Mutations in a minibinder against a TauD/TfdA-like protein

The target was a TauD/TfdA-like domain-containing protein from Sphingomonadales, possibly a single domain of it. Its site was a patch of strands bearing aromatic and aliphatic side chains, bordered by largely polar loops. The 63-residue binder met it mainly through its third helix. All structures and binding effects were computed, and none was measured.

Target sequence: MATQTTRSGPVPPHPVHSDGASLQSVDRGEIRAAIERHGAVLLRGFATTVEDFGDLGLDLCSAPSYNESPHREVLQGESSVQTVNLGVDPFPLHPELSREPWRPDLAMFACFDPPEVGGQTNICDGIAIAENLPAEVQSQLANGNLFYIRPASPEMLRFWLGTDTPDDALLNNPPETCPYWFRRSGDRILRGFTRPALEPTLFGHGKAFANFVLFARDYLRMPNIPLLDGKPISDDMVDDIRSTARALTYSHEWQQGDVVLLDNSRFMHGRKAIASAENRRIATFFGYLKGIERREGEPPDPIWRRETFIPPDLPEGT

Starting binder: MDEEFRKKSKEVFERLKARGGKVSAREVFDETLKELGIDPNTRQARRLMFLFMLFLGELVKDA

Modelled complex:
């Protein structure tokens, strides 16, 4: 029998309901266990405040992740909570900060003011994507490596290497804590890293398609970040990935007080176009989960897991 | 080692290609490490994967 098309429709995040309890009352161990088991969790019906949302993130994480908004709304003092981008454009599925080796483990979203029309957050299980790709695509990705390569800026070189004029000895043997490799190429220095195209997830449920490919191709229009085994990913392969992901995408309808928590190693997220941005207020928190000292492929003792880390030349998305 | 790895990887690629069938980048890399006696679970091997990806990209551009 030919393999029947695996029917794996959109699966909503695992719900945890309340009748108005404070978000402070939720058992952090129970939420951590739900993230480990399900990868996507919805807290609904809680009395959610900005402060309580931030506290939840800090209780689950060893450190918050970098927040890229220079105008992050600081609602009551410094917080790792900020509003999402206020534009109306849709965003393709991606893990948060997935073009960088210091991507967070956890992506959290809270709705304080739901949109009237549009603006659903799209959520897709990267393990389900990997399992439902056409067989030829599965085969190529199972043995494939994604390669993220770009020129290093002077700021990046100073931060990771201690100088913006590194010699070849330093480029060939960067500090053990540096997550990048380097190569001199003419008058430029290239920096990059690799990841398996289908990557084991944090909690052992399988290998996921959870990477920057769709965002780079469909939003940024950048066909070379990442490369697959040294080559741009073909339009046909990207089409297959997009179609598979689309069939498996759950579009979350926000209600006031909702909190969504995603295992960023497994689930990709995106957004539908927003018909009206007025009065919409959704906040984010990204971080590294407590108890995870190091993900496979990271350098030893990654600083971003121990403290707030501000990367030197992070482009916002352009 | 960088030049030695580059040469060996080309030799491995041509040998595997001559057998027929599909040859993946992963197979070439794994066999190259084996032939050079390099432990795949080392920092050296991770750096060589980065270089291997660059070499593959260079070959594609030249073709």
């Amino acid at each position: 029998m030919a393999t029947q098309t695996t029917r794996s429709g959109p699966v909503p995040p695992h719900p945890v309901h309340s009748d108005g309890a404070s978000l402070q009352s939720v058992d952090r161990g129970e939420i951590r266990a739900a993230i480990e088991r399900h990868g996507a969790v919805l807290l609904r019906g809680f009395a959610t405040t900005v402060e309580d949302f931030g506290d939840l993130g800090l209780d689950l994480c060893s450190a918050p992740s970098y927040n890229e908004s220079p105008h992050r709304e600081v609602l009551q003092g410094e917080s790792s909570v900020q509003t999402v981008n206020l534009g109306v454009d849709p965003f393709p599925l991606h893990p948060e900060l997935s073009r960088e080796p210091w991507r967070p483990d956890l992506a959290m979203f809270a709705c304080f003011d739901p949109p009237e029309v549009g603006g659903q957050t799209n959520i897709c299980d990267g393990i389900a994507i990997a399992e439902n790709l056409p067989a030829e695509v599965q085969s190529q990705l199972a043995n494939g490596n994604l390669f993220y390569i770009r020129p290093a800026s002077p700021e990046m070189l100073r931060f990771w290497l201690g100088t913006d004029t590194p010699d070849d000895a330093l480029l060939n043997n960067p500090p053990e804590t540096c997550p990048y490799w380097f190569r001199r190429s003419g008058d430029r220095i290239l920096r990059g890293f690799t990841r398996p195209a289908l990557e084991p997830t944090l909690f052992g449920h399988g290998k996921a398609f959870a990477n920057f490919v769709l965002f780079a191709r469909d939003y940024l229009r950048m066909p070379n970040i990442p490369l697959l085994d040294g080559k741009p990913i073909s339009d046909d392969m990207v089409d297959d990935i997009r179609s598979t992901a689309r069939a498996l995408t759950y579009s979350h309808e926000w209600q006031q007080g909702d909190v969504v928590l995603l295992d960023n190693s497994r689930f990709m997220h995106g957004r539908k176009a927003i018909a009206s941005a007025e009065n919409r207020r959704i906040a984010t928190f990204f971080g590294y989960l407590k108890g995870i000292e190091r993900r496979e492929g990271e350098p030893p003792d990654p600083i971003w897991r121990r403290e707030t880390f501000i990367p030197p030349d992070l482009p916002e998305g352009t | 080692m960088d030049e030695e790895f580059r040469k060996k990887s080309k030799e491995v690629f041509e040998r595997l290609k001559a057998r027929g069938g599909k040859v993946s980048a992963r197979e070439v890399f794994d066999e190259t490490l084996k032939e050079l006696g390099i432990d795949p679970n080392t920092r050296q091997a991770r750096r060589l994967m980065f270089l291997f990806m660059l070499f593959l990209g260079e070959l594609v551009k030249d073709a």

The first trial put phenylalanine in place of the binder's Arg47, which hydrogen-bonded to the target's Asn172, backbone included, and lay against Trp181. The mutation was predicted to be highly unfavorable for binding. No reliable pose emerged, perhaps because a phenyl ring cannot donate those hydrogen bonds.

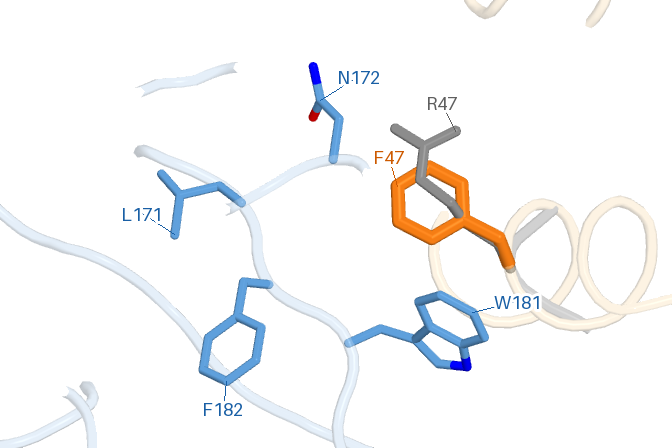
Phenylalanine in place of Arg47 near the target's Asn172 and Trp181, with the old side chain gray, the new one orange and target residues blue. Here and below, any dashes link polar atoms that lie close in one sampled model; only those that persist from model to model count as bonds in the text.

The second trial put alanine in place of Leu54, which rested on the target's Phe147, Ile149 and Arg183. With this mutation, the binder was expected to grip more loosely than the running best, still the starting design. The pose changed and Ala54 had no steady contact, suggesting that a methyl group was too short for this largely hydrophobic patch.

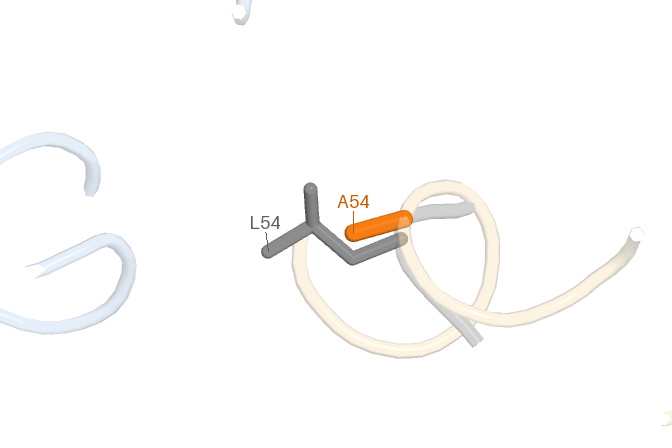
Alanine in place of Leu54, with no target residue near enough to draw.

Next came tryptophan in place of Arg43, which hydrogen-bonded to the target's Asn173 and the backbone of Pro174 and Pro175, and touched Glu176 and Trp181. The variant probably bound far worse, according to the prediction. It had no dependable pose. A rigid indole with one donor seemed a poor substitute for arginine's flexible reach and several donors.

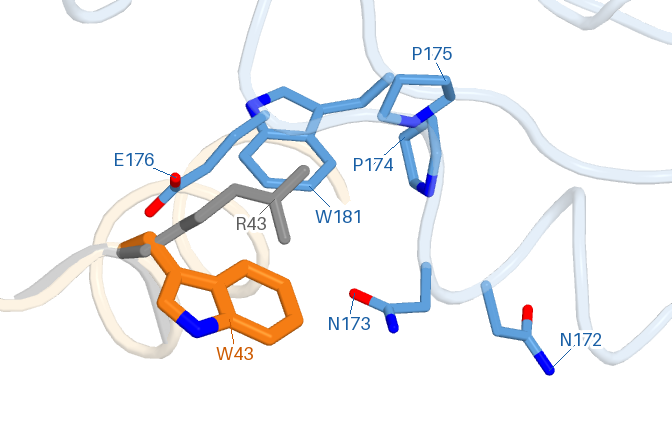
Tryptophan in place of Arg43, beside target residues Asn172 to Glu176 and Trp181.

The fourth trial put valine in place of Leu54, the residue on the target's Phe147, Ile149 and Arg183. This variant was predicted to bind much worse, and could not be placed with confidence. Like alanine, valine may have lacked leucine's reach, though the contacts did not explain why it fared worse than alanine.

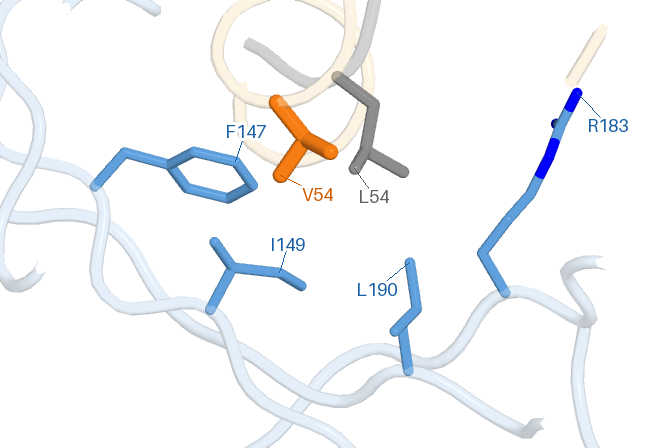
Valine in place of Leu54, with the target's Phe147, Ile149 and Arg183.

The fifth trial combined tyrosine in place of Arg43, the donor to the target's Asn173 loop, with glutamine in place of Val60, which touched the target's Lys231. The binder bearing both was modelled as engaging far less tightly than the running best. Its pose was uncertain. Losing Arg43 could have sufficed, but the two effects were not separated.

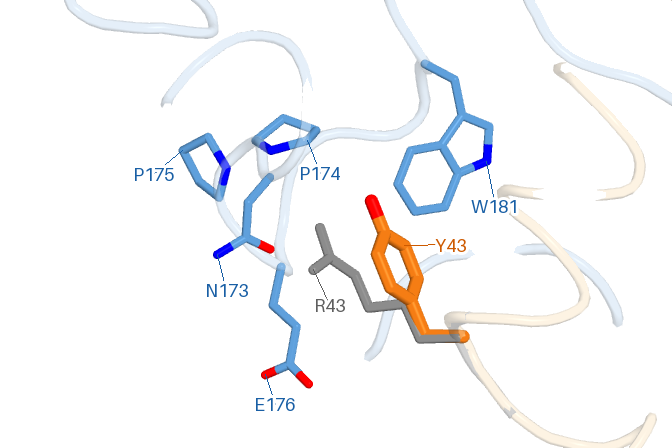
Tyrosine in place of Arg43, with target residues Asn173 to Glu176 and Trp181.

The sixth trial put tryptophan in place of Gly57, which only grazed the target's Gly230. The computed result was that it strengthened binding, and the variant became the running best. Trp57 lay against the target's Asn224, Leu227, Gly230 and Pro232, so the large ring probably buried surface that glycine had left open. Elsewhere, Met53 gained the target's Thr194, while Leu54 lost Ile149 and Leu56 eased off Asp229.

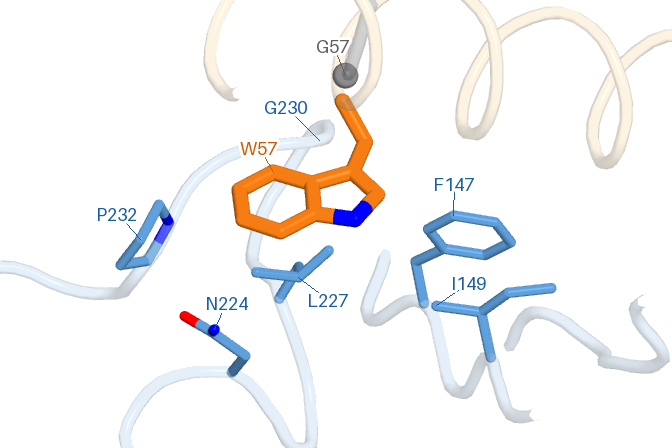
Tryptophan in place of Gly57, among the target's Asn224, Leu227, Gly230 and Pro232.

The seventh trial paired glutamine in place of Arg43, which bonded to the target's Asn173 loop, with serine in place of Leu54, now on the target's Phe147 and Arg183. The pair was predicted to be very unfavorable, and yielded no trustworthy pose. Shorter side chains may have weakened both the hydrogen bonding and the hydrophobic packing.

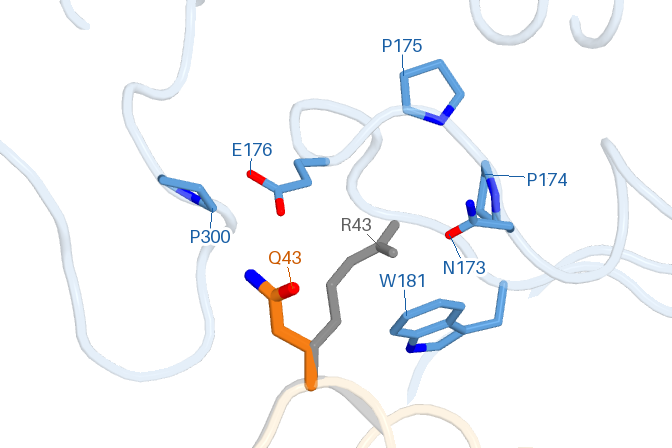
Glutamine in place of Arg43, near target residues Asn173 to Glu176 and Trp181.

The eighth trial put methionine in place of Phe50, lysine in place of Phe55 and glycine in place of Leu56. Phe50 nestled among the target's Phe147, Ile149, Trp181, Phe182 and Gly192, while Phe55 brushed Arg183 and Leu56 brushed Asp229 and Gly230. Once these were made, the expected grip was far looser than that of the running best, with no convincing pose. The lost ring at position 50, a positive charge near Arg183 and a helix-loosening glycine were all plausible causes.

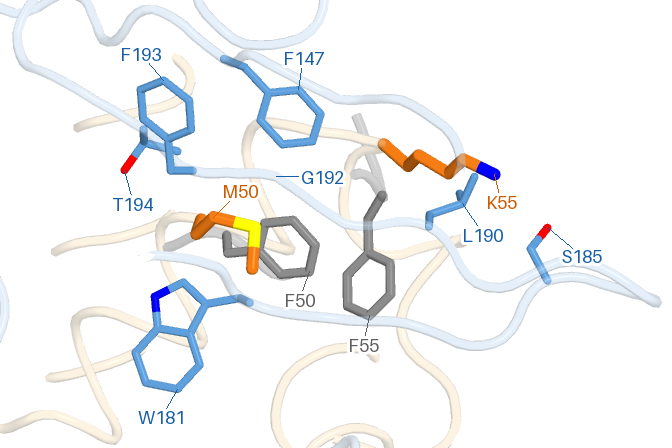
Methionine in place of Phe50 and lysine in place of Phe55, with the target's Phe147, Trp181 and Gly192.

The ninth trial put arginine in place of Asp2, which formed a salt bridge with the target's Arg183, and alanine in place of Arg47, the partner of the target's Asn172. The prediction was that this variant probably bound much worse. No firm pose was found. Both reversing the charge and removing the hydrogen-bond donors could have contributed.

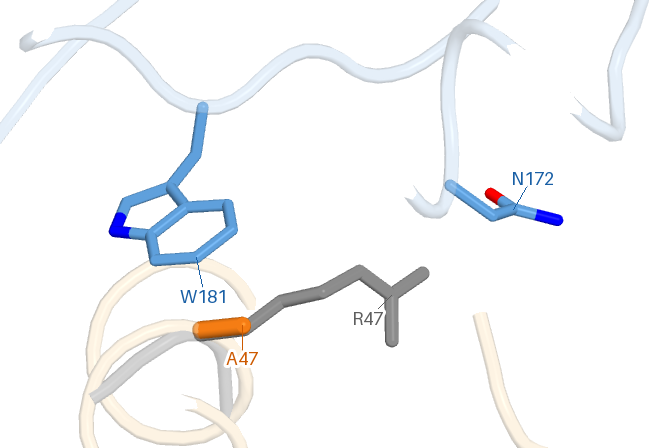
Alanine in place of Arg47, with the target's Asn172 and Trp181.

The tenth trial put lysine in place of Arg26, which touched the target's Asn143, and isoleucine in place of Leu56, which skimmed the target's Asp229 and Gly230. The variant was computed to bind better, and both mutations were carried forward. Lys26 kept Asn143, and Ile56 settled against Gly230 and Lys231. The binder's Arg46 no longer sat near the target's Arg294, although Met53 lost Thr194 and Trp57 lost Gly230. Closer packing or reduced repulsion may have helped, but neither mutation was tested alone.

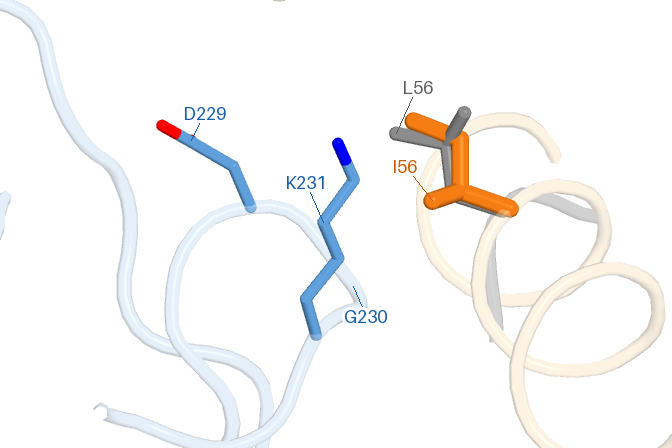
Isoleucine in place of Leu56, beside the target's Asp229, Gly230 and Lys231.

The eleventh trial put histidine in place of Met49, which lay on the target's Thr194. The resulting binder was predicted to engage about as tightly as the running best, which stayed unchanged. His49 hydrogen-bonded to Thr194 and touched Asn145, and Met53 regained Thr194. The new bond may only have repaid the cost of taking polar groups out of water.

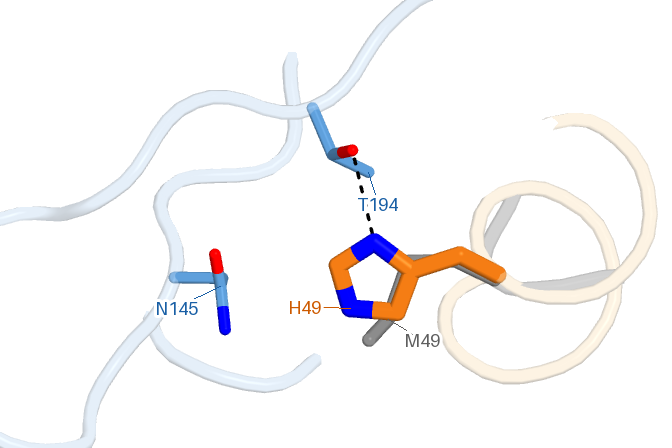
Histidine in place of Met49, with the target's Asn145 and Thr194.

The twelfth trial again put histidine in place of Met49, on the target's Thr194, along with histidine in place of Met53 and methionine in place of Leu59. Met53 touched the target's Phe147 and Asp229, and Leu59 had no steady partner. The modelling suggested that together they strengthened binding, and all three entered the running best. His49 again bonded to Thr194, His53 added Asn145 and Thr194 to the old contacts, and Met59 made no lasting contact. Since His49 alone had been neutral, a likely contributor was His53, whose polar ring could suit these mixed aromatic and polar neighbors, though it was never isolated.

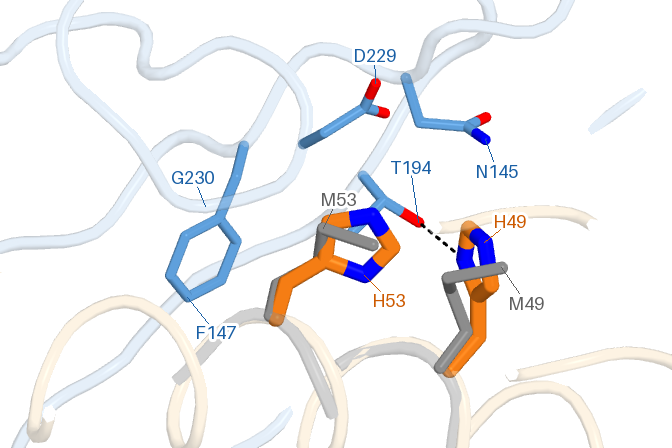
Histidines in place of Met49 and Met53, with the target's Asn145, Phe147, Thr194 and Asp229.

The thirteenth trial put leucine in place of Phe50, in the target's patch around Phe147 and Trp181, and serine in place of Val60, on the target's Lys231. The combination was computed to be strongly unfavorable, leaving the pose unresolved. Leucine, like methionine, may have covered the aromatic patch poorly, but Phe50 was never changed alone.

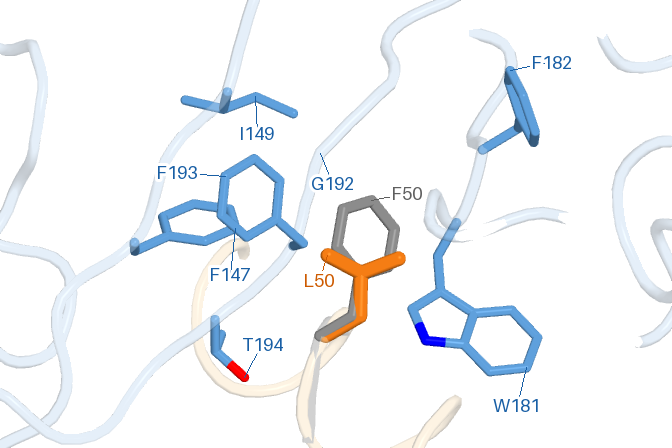
Leucine in place of Phe50, among the target's Phe147, Ile149, Trp181 and Phe182.

The fourteenth trial put glutamine in place of Lys26, on the target's Asn143, and leucine in place of Arg47, which bonded to the target's Asn172. With both made, the binder was expected to hold far more loosely than the running best, and no credible pose appeared. None of the three replacements tried for Arg47 could supply its hydrogen bonds, a plausible common cause, although Gln26 may also have mattered.

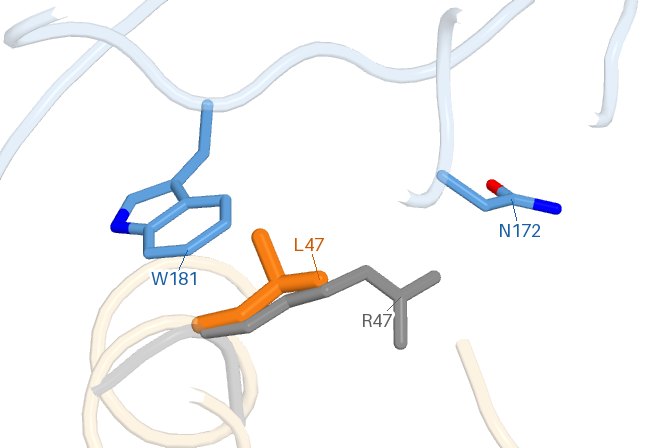
Leucine in place of Arg47, with the target's Asn172 and Trp181.

The best design overall came from the twelfth trial, and differed from the start by Lys26, His49, His53, Ile56, Trp57 and Met59. It had a confidently modelled interface and was predicted to bind far better than the starting binder.

Final binder: MDEEFRKKSKEVFERLKARGGKVSAKEVFDETLKELGIDPNTRQARRLHFLFHLFIWEMVKDA

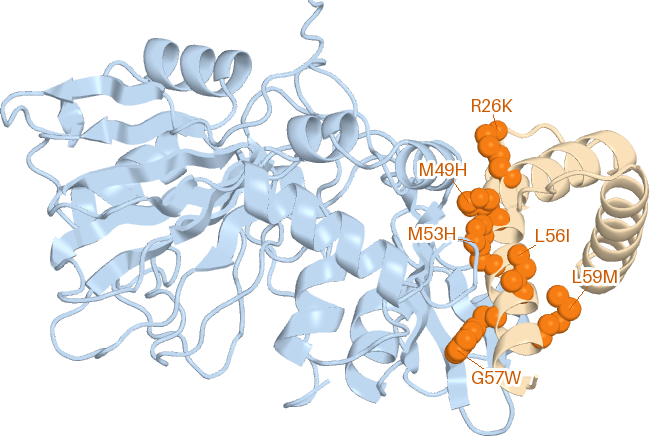
The final complex, with the target pale blue, the binder pale orange and the side chains that differ from the start as orange spheres.

Against this target, the predictions favored arginines at binder positions 43 and 47, donating hydrogen bonds to the target's stretch from Asn172 to Pro175. They favored Phe50 and Leu54 on the hydrophobic patch around the target's Phe147 and Ile149, and a large ring at position 57 against the target's Leu227 and Pro232. Support for Lys26, Ile56 and the histidines near the target's Asn145 and Thr194 came only from combinations. The changes to avoid were replacing either arginine, shortening Leu54 and, less certainly, removing the ring at position 50.